Engineer: This site, on a putative receptor protein-tyrosine kinase from fabids, mixes an exposed strand edge with greasy side chains and polar loops. How does a minibinder satisfy that chemistry?

The target: MTSLRKLNVGSNNLNSKIPSSLWGLTDILMLDLSSNAFIGDFPPDIGNLRELVILDLSRNQISSNIPTTISSLQNLQNLSLAHNKLNGPIPTSLGKMISLISLDLSQNMLTGAVPKSLESLVYLQNINFSYNRLQGEIPDGGPFKNCTAISFMHSGPLCGNLRLQVPPCGKNRMSMAKKI

The starting binder: MLEIKIKKPNDVEIDFDDFKEDNPDKSDEEAKKILLKQLEPVVELFTGQALKVEFIKTDDGGQILRITKQ

Predicted starting complex, target first:
């Protein structure tokens, strides 16, 4: 039986919650829902789409945290969640998504640290965490060696390597709780 | 491989005869039901907007499934 492999409905003014039936498309390789007005939660059932290679949910109004089940997407190469209302931490489990080449989480309300676990992603070439509410030390190994300051601009009180145009990480005075 | 891109004002056409070849032990009506069931999540994405889904006979005696954003 022929299964739906690629779905692109980007730029269609869709404005409801993403229907749960979408997460039953277990053979899908490419899902582009970008540039709509989808609302509600980023559903944990995304982890059902084990074959996904490309997921673009950018430019919507999705407002939950990023579910840890996203790490089940072991074949995912391109992930964009940019330009949403995502909050909470970047899951450390993203470091298990070994196929990632491009990761764009920019222009959200993400908090907490840039996970050091992302250093293990040997194919990751493009990282964008700009325009968030992140804090703490930016990792300096693995794919972060190829980042520029643009990837972290306007992302909150980050510290790390001076080439990224952030302050160096200091003693206890660089912790989030110490500078009011 | 079934690929769908819906963008206004474009139509999407799916060759039903090609789909039927992948389902050779099904009647036309059974094969049409299977194809429409595959498309339910796509139609559901457009809840609250008009999405027209129709089978159309072609001049050579075949059929296509056309999806049109209204």
């Amino acid at each position: 039986m022929t299964s739906l492999r690629k779905l692109n409905v980007g730029s269609n003014n869709l404005n409801s919650k993403i229907p749960s039936s979408l997460w039953g498309l277990t053979d899908i390789l490419m899902l582009d829902l970008s540039s709509n007005a989808f609302i509600g939660d980023f559903p944990p059932d995304i982890g059902n789409l084990r074959e996904l290679v490309i997921l673009d949910l950018s430019r919507n109004q999705i407002s939950s945290n990023i579910p840890t089940t996203i790490s089940s997407l072991q074949n995912l190469q391109n992930l964009s969640l940019a330009h949403n209302k995502l909050n909470g931490p970047i899951p450390t489990s993203l470091g298990k998504m070994i196929s990632l080449i491009s990761l764009d989480l920019s222009q959200n309300m993400l908090t907490g640290a840039v996970p050091k676990s992302l250093e293990s992603l040997v194919y990751l070439q493009n990282i964008n965490f700009s325009y968030n509410r992140l804090q703490g030390e930016i990792p300096d190994g693995g794919p972060f060696k190829n980042c520029t300051a643009i990837s972290f601009m306007h992302s909150g009180p980050l510290c790390g390597n001076l080439r990224l145009q952030v302050p160096p990480c200091g003693k206890n005075r660089m912790s989030m709780a110490k500078k009011i | 491989m079934l690929e769908i891109k819906i963008k206004k004002p474009n139509d999407v056409e799916i060759d039903f005869d090609d789909f039927k070849e992948d389902n050779p032990d099904k009647s036309d009506e059974e094969a049409k039901k299977i194809l429409l069931k595959q498309l339910e999540p796509v139609v559901e994405l457009f809840t609250g907007q008009a999405l027209k889904v129709e089978f159309i006979k072609t001049d050579d005696g075949g059929q296509i499934l056309r999806i049109t954003k209204q």

Analyst: It begins by pairing its first strand with target R5 to N8 and laying its second helix over target V9, L14 and L22. All structures and effects on binding here are model predictions, with no assay behind them.

Engineer: Would swapping the start, our incumbent, for a binder with K7W, P41A and F46K improve our hit?

Analyst: No, a large predicted setback, with no reliable pose. Binder loop residue K7 only grazes the target, but in the second helix P41 covers target S21, L22 and L25, and F46 covers V9, N12 and L14. Charge may suit that greasy patch poorly, though the substitutions are confounded.

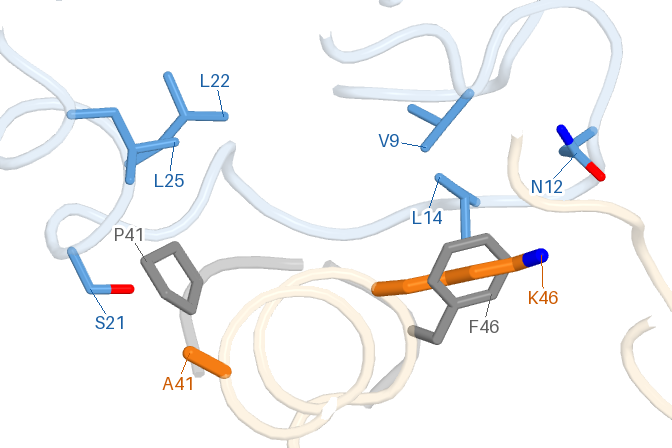
Binder F46K and P41A near target V9, L14 and L22, with old side chains gray, new ones orange and target residues blue. Dashes in these pictures mark polar contacts in a single prediction; some don't hold up in repeat predictions, and the text doesn't count them.

Engineer: Does the I4T, V42F, Q49H variant bind more tightly?

Analyst: No; predicted binding is weaker. Binder F42 adds target V9 to its L7 contact, and H49 trades a hydrogen bond to target N13 for packing on L14. But polar T4, in the first strand, leaves target L4, and binder I6 loses its hydrogen bonds to target N8 and N12. The strand pairing may be loosening.

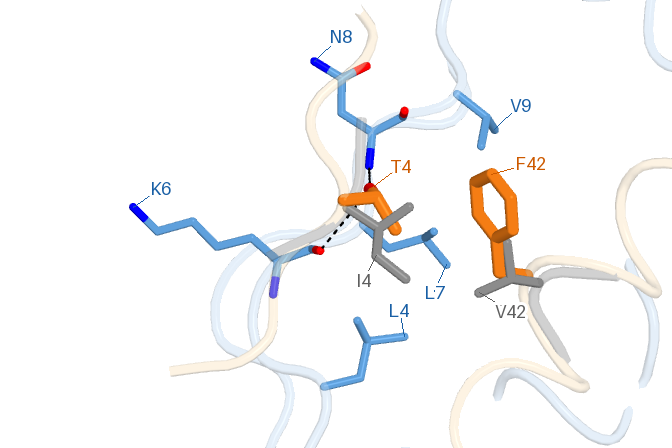
Binder I4T and V42F near target L4, L7 and V9.

Engineer: True or false: with L2A, F16Y and Q38K, the binder no longer binds as well.

Analyst: True, it is predicted to bind less well, and its placement becomes uncertain. In the incumbent, strand residue L2 rests on target L4, helix residue Q38 hydrogen-bonds to the backbone of target T2 and L4, and F16 makes no lasting contact. This trial cannot apportion the loss.

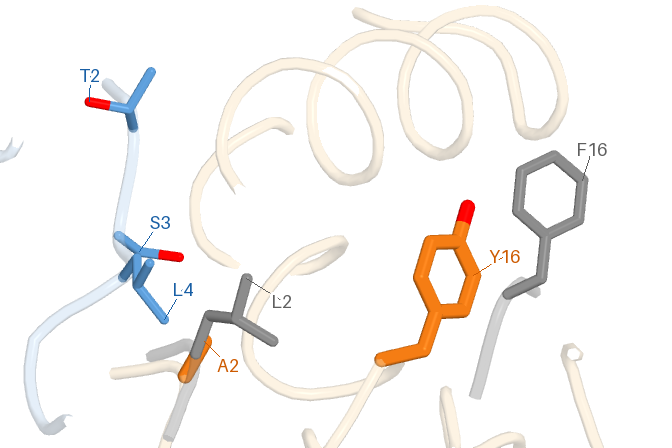
Binder L2A and F16Y with target T2, S3 and L4.

Engineer: Is L2M with I4V and K5N harmful or helpful?

Analyst: Neither, the model suggests, so the incumbent stays. Binder M2 still touches target L4, V4 keeps target L4 and L7 and the strand pairing, and N5 still meets target N8.

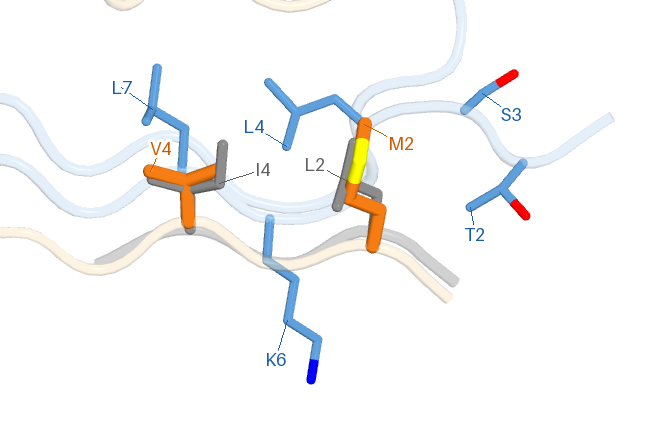
Binder L2M and I4V near target L4, K6 and L7.

Engineer: Which describes F46R: a stronger binder or a weaker one?

Analyst: A far weaker one by prediction, with no dependable pose. Arginine puts a charge where the binder's ring lay against target V9 and L14. Burying it is probably costly, as with the earlier lysine.

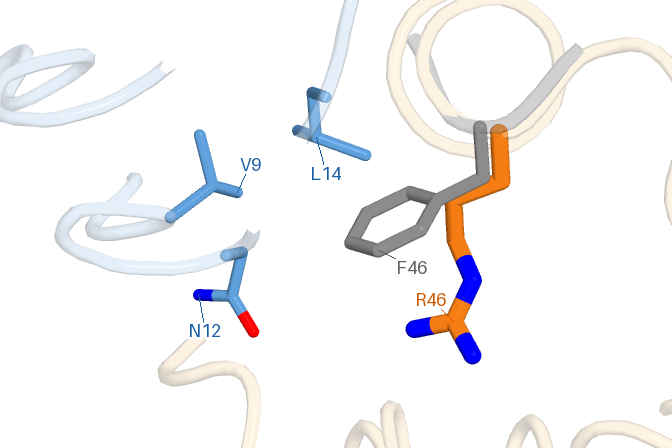
Binder F46R near target V9, N12 and L14.

Engineer: Would L2A alone improve on the incumbent?

Analyst: No, a predicted setback, and the docking is unresolved. Alanine is probably too short to cover target L4 as the binder's leucine does.

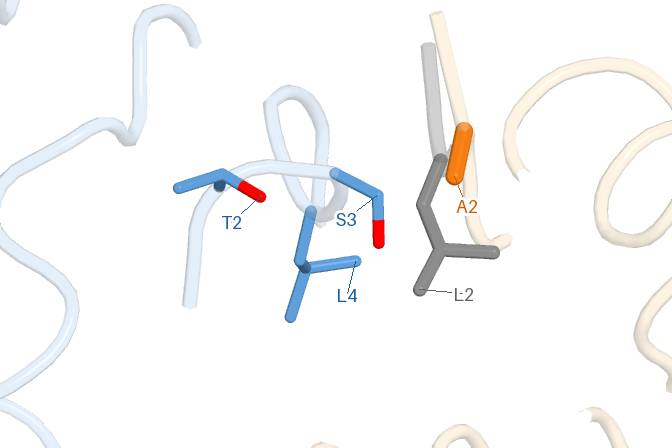
Binder L2A beside target T2, S3 and L4.

Engineer: Does L2P with F46Y bind more tightly?

Analyst: No; modelled binding is weaker, with no clear pose. Binder L2 pairs with the backbone of target R5 and K6, and proline lacks the amide hydrogen that strand pairing uses. The tyrosine could also contribute.

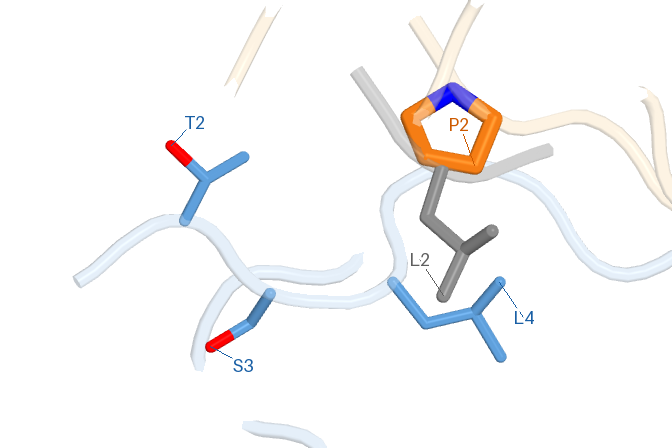
Binder L2P beside target T2, S3 and L4.

Engineer: True or false: F46Y alone leaves the binder less able to bind.

Analyst: True in the prediction, which again gives no trustworthy pose. Tyrosine costs less than arginine, perhaps because it keeps the ring, but its hydroxyl may fit poorly around target V9 and L14.

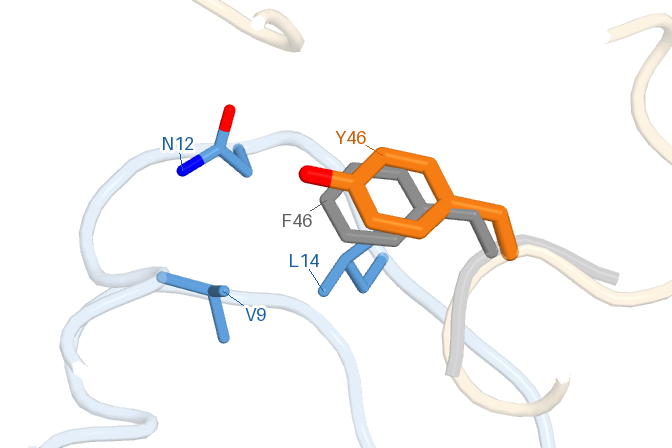
Binder F46Y near target V9, N12 and L14.

Engineer: Is Q38K with E44I harmful or helpful?

Analyst: Harmful, the model suggests, and the binder finds no settled position. Both are second-helix substitutions. Lysine cannot reproduce Q38's amide chemistry against the target backbone, and isoleucine cannot make E44's hydrogen bond to target S21. Either could matter.

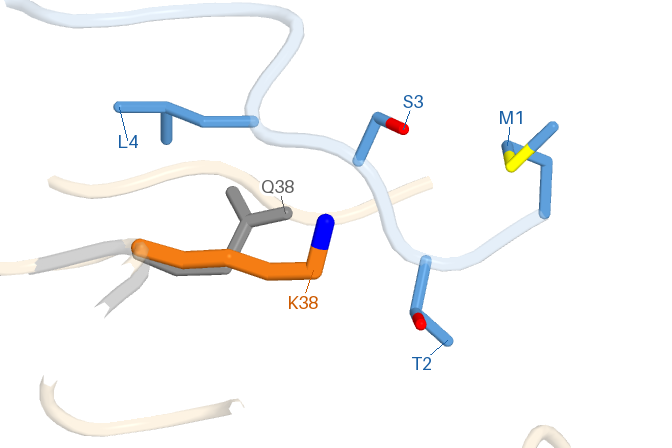
Binder Q38K near target T2, S3 and L4.

Engineer: Is the L2G, F19Y variant stronger or weaker?

Analyst: Weaker, as computed, with an uncertain pose. Glycine leaves no side chain to cover target L4, consistent with the alanine result. The effect of adding a hydroxyl to F19, which touches target T2 from the binder's first helix, is not separable.

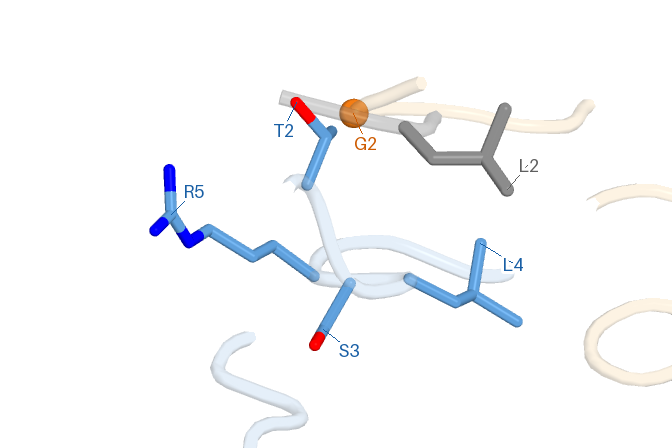
Binder L2G near target S3, L4 and R5.

Engineer: Would swapping in P41V improve our hit?

Analyst: No, a predicted setback, without a convincing pose. Valine is also nonpolar, so the binder's compact proline ring probably matters for its fit against target S21, L22 and L25, or for shaping the helix.

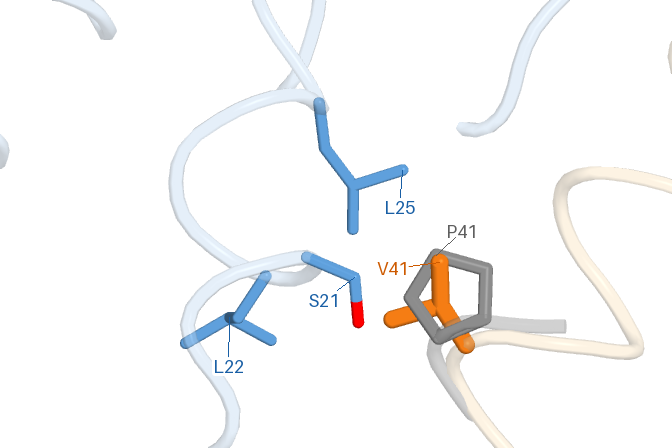
Binder P41V near target S21, L22 and L25.

Engineer: Does the K69L variant bind more tightly?

Analyst: Yes, it is predicted to, and it becomes the incumbent. In the binder's last strand, K69 hydrogen-bonds to target N12, which leucine merely brushes. Binder K7 gains a hydrogen bond to the backbone of target S11, while binder Q49 loses its bond to N13. These contacts do not clearly explain the gain.

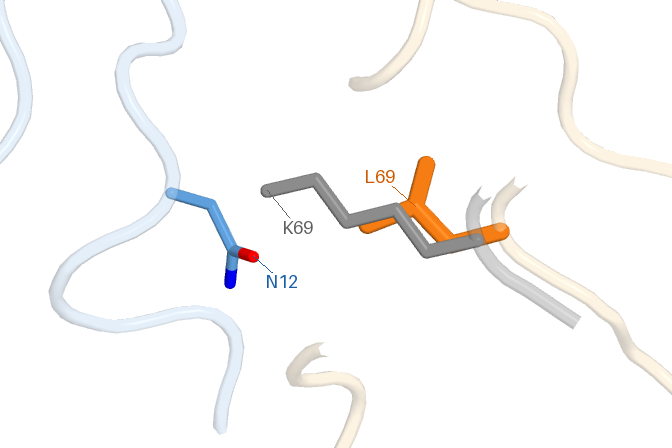
Binder K69L beside target N12.

Engineer: True or false: with K7R, K8R and E44M, it no longer binds as well.

Analyst: True, predicted binding falls. Binder R7 loses the bond to target S11, and R8 only skims the target's loop. M44 keeps target P19 but drops the hydrogen bond to S21. Either lost bond might be responsible.

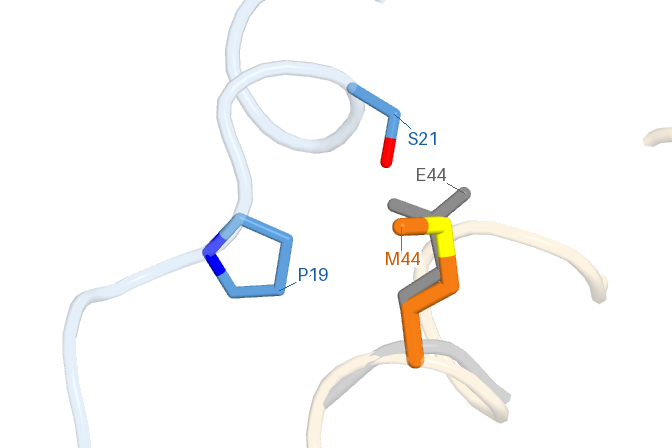
Binder E44M near target P19 and S21.

Engineer: Is L2M alone harmful or helpful?

Analyst: Harmful here, according to the model. Binder M2 still packs against target L4 but loses the backbone bond to target K6. Binder K7 and Q38 also lose bonds to target S11 and L4, suggesting a shift along the interface.

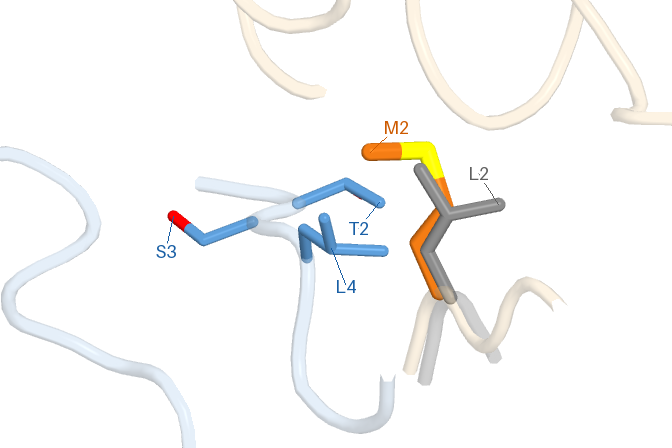
Binder L2M beside target T2, S3 and L4.

Engineer: Do K5E, F19L and D22E make a stronger binder or a weaker one?

Analyst: Neither; predicted binding is equivalent, and the incumbent stays. Binder E5 still meets target N8, and L19 and E22 in the first helix keep their contacts with target T2. Binder K7's bond to target S11 disappears, so it seems dispensable.

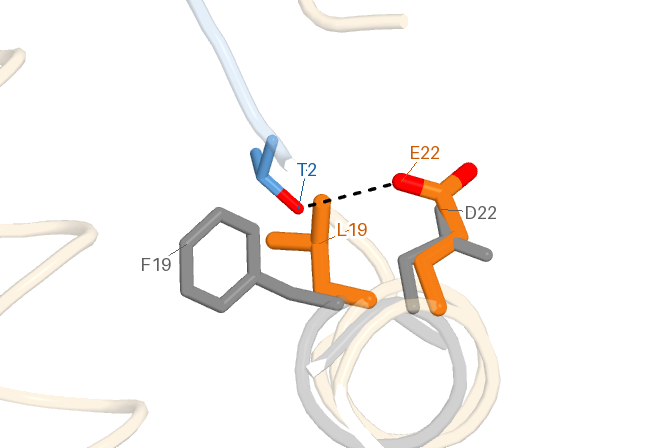
Binder D22E and F19L near target T2.

Engineer: Would M1S with I4V improve our hit?

Analyst: Yes, a predicted improvement, and both are carried forward. At the binder's tip, S1 still touches target R5, while V4 keeps target L4, L7 and the strand pairing. Those unchanged contacts explain neither the gain nor which substitution supplies it.

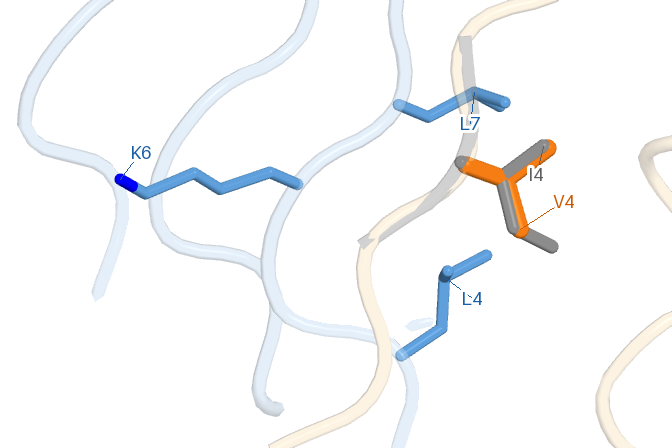
Binder I4V near target L4, K6 and L7.

Engineer: Does the L2M, E13D, Q49K variant bind more tightly?

Analyst: Yes, it is expected to, and it becomes the incumbent. Binder M2 adds packing on target S3 and a backbone bond to K6. In a binder loop, K49 hydrogen-bonds to the backbone of target N13 and lies against L14, where glutamine made only glancing contact. D13, in the binder's second strand, has no stable target contact. Methionine alone hurt earlier, so its effect may depend on context, or its companions may supply the gain.

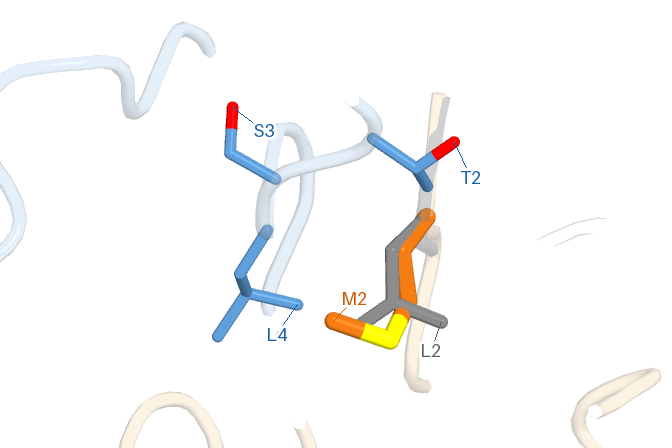
Binder L2M with target T2, S3 and L4.

Engineer: Which design is best overall?

Analyst: This one, carrying M1S, L2M, I4V, E13D, Q49K and K69L. It has a confidently modelled interface and is predicted to bind far better than the start.

Its sequence: SMEVKIKKPNDVDIDFDDFKEDNPDKSDEEAKKILLKQLEPVVELFTGKALKVEFIKTDDGGQILRITLQ

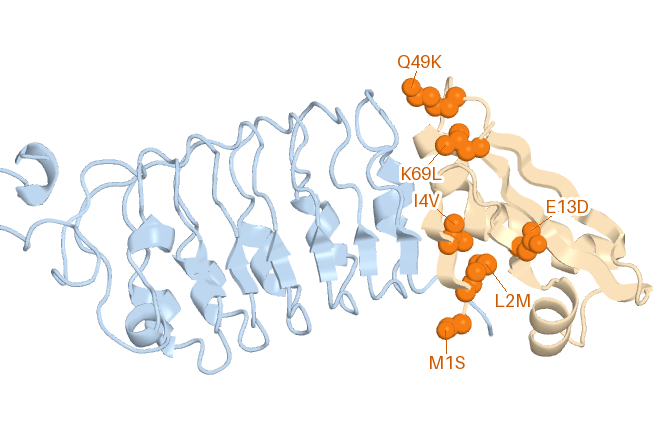
The final complex, with the target pale blue, the binder pale orange and side chains that differ from the start as orange spheres.

Engineer: What does this target want from a binder?

Analyst: The predictions favor a strand paired with target S3 to N8, with leucine or, in some settings, methionine at binder position 2, and valine or isoleucine at 4. On the second helix they favor P41 against target L22 and L25, and F46 against V9 and L14, with L45 packing alongside. Binder Q38 and E44 look worth keeping as hydrogen-bond partners, though neither was changed alone. Leucine is favored over lysine at 69, and lysine at 49 appears in the best combination, while 5, 19 and 22 seem more forgiving.

They disfavor charge or a hydroxyl at binder position 46, valine at 41, alanine at 2, and probably glycine or proline at 2 and threonine at 4.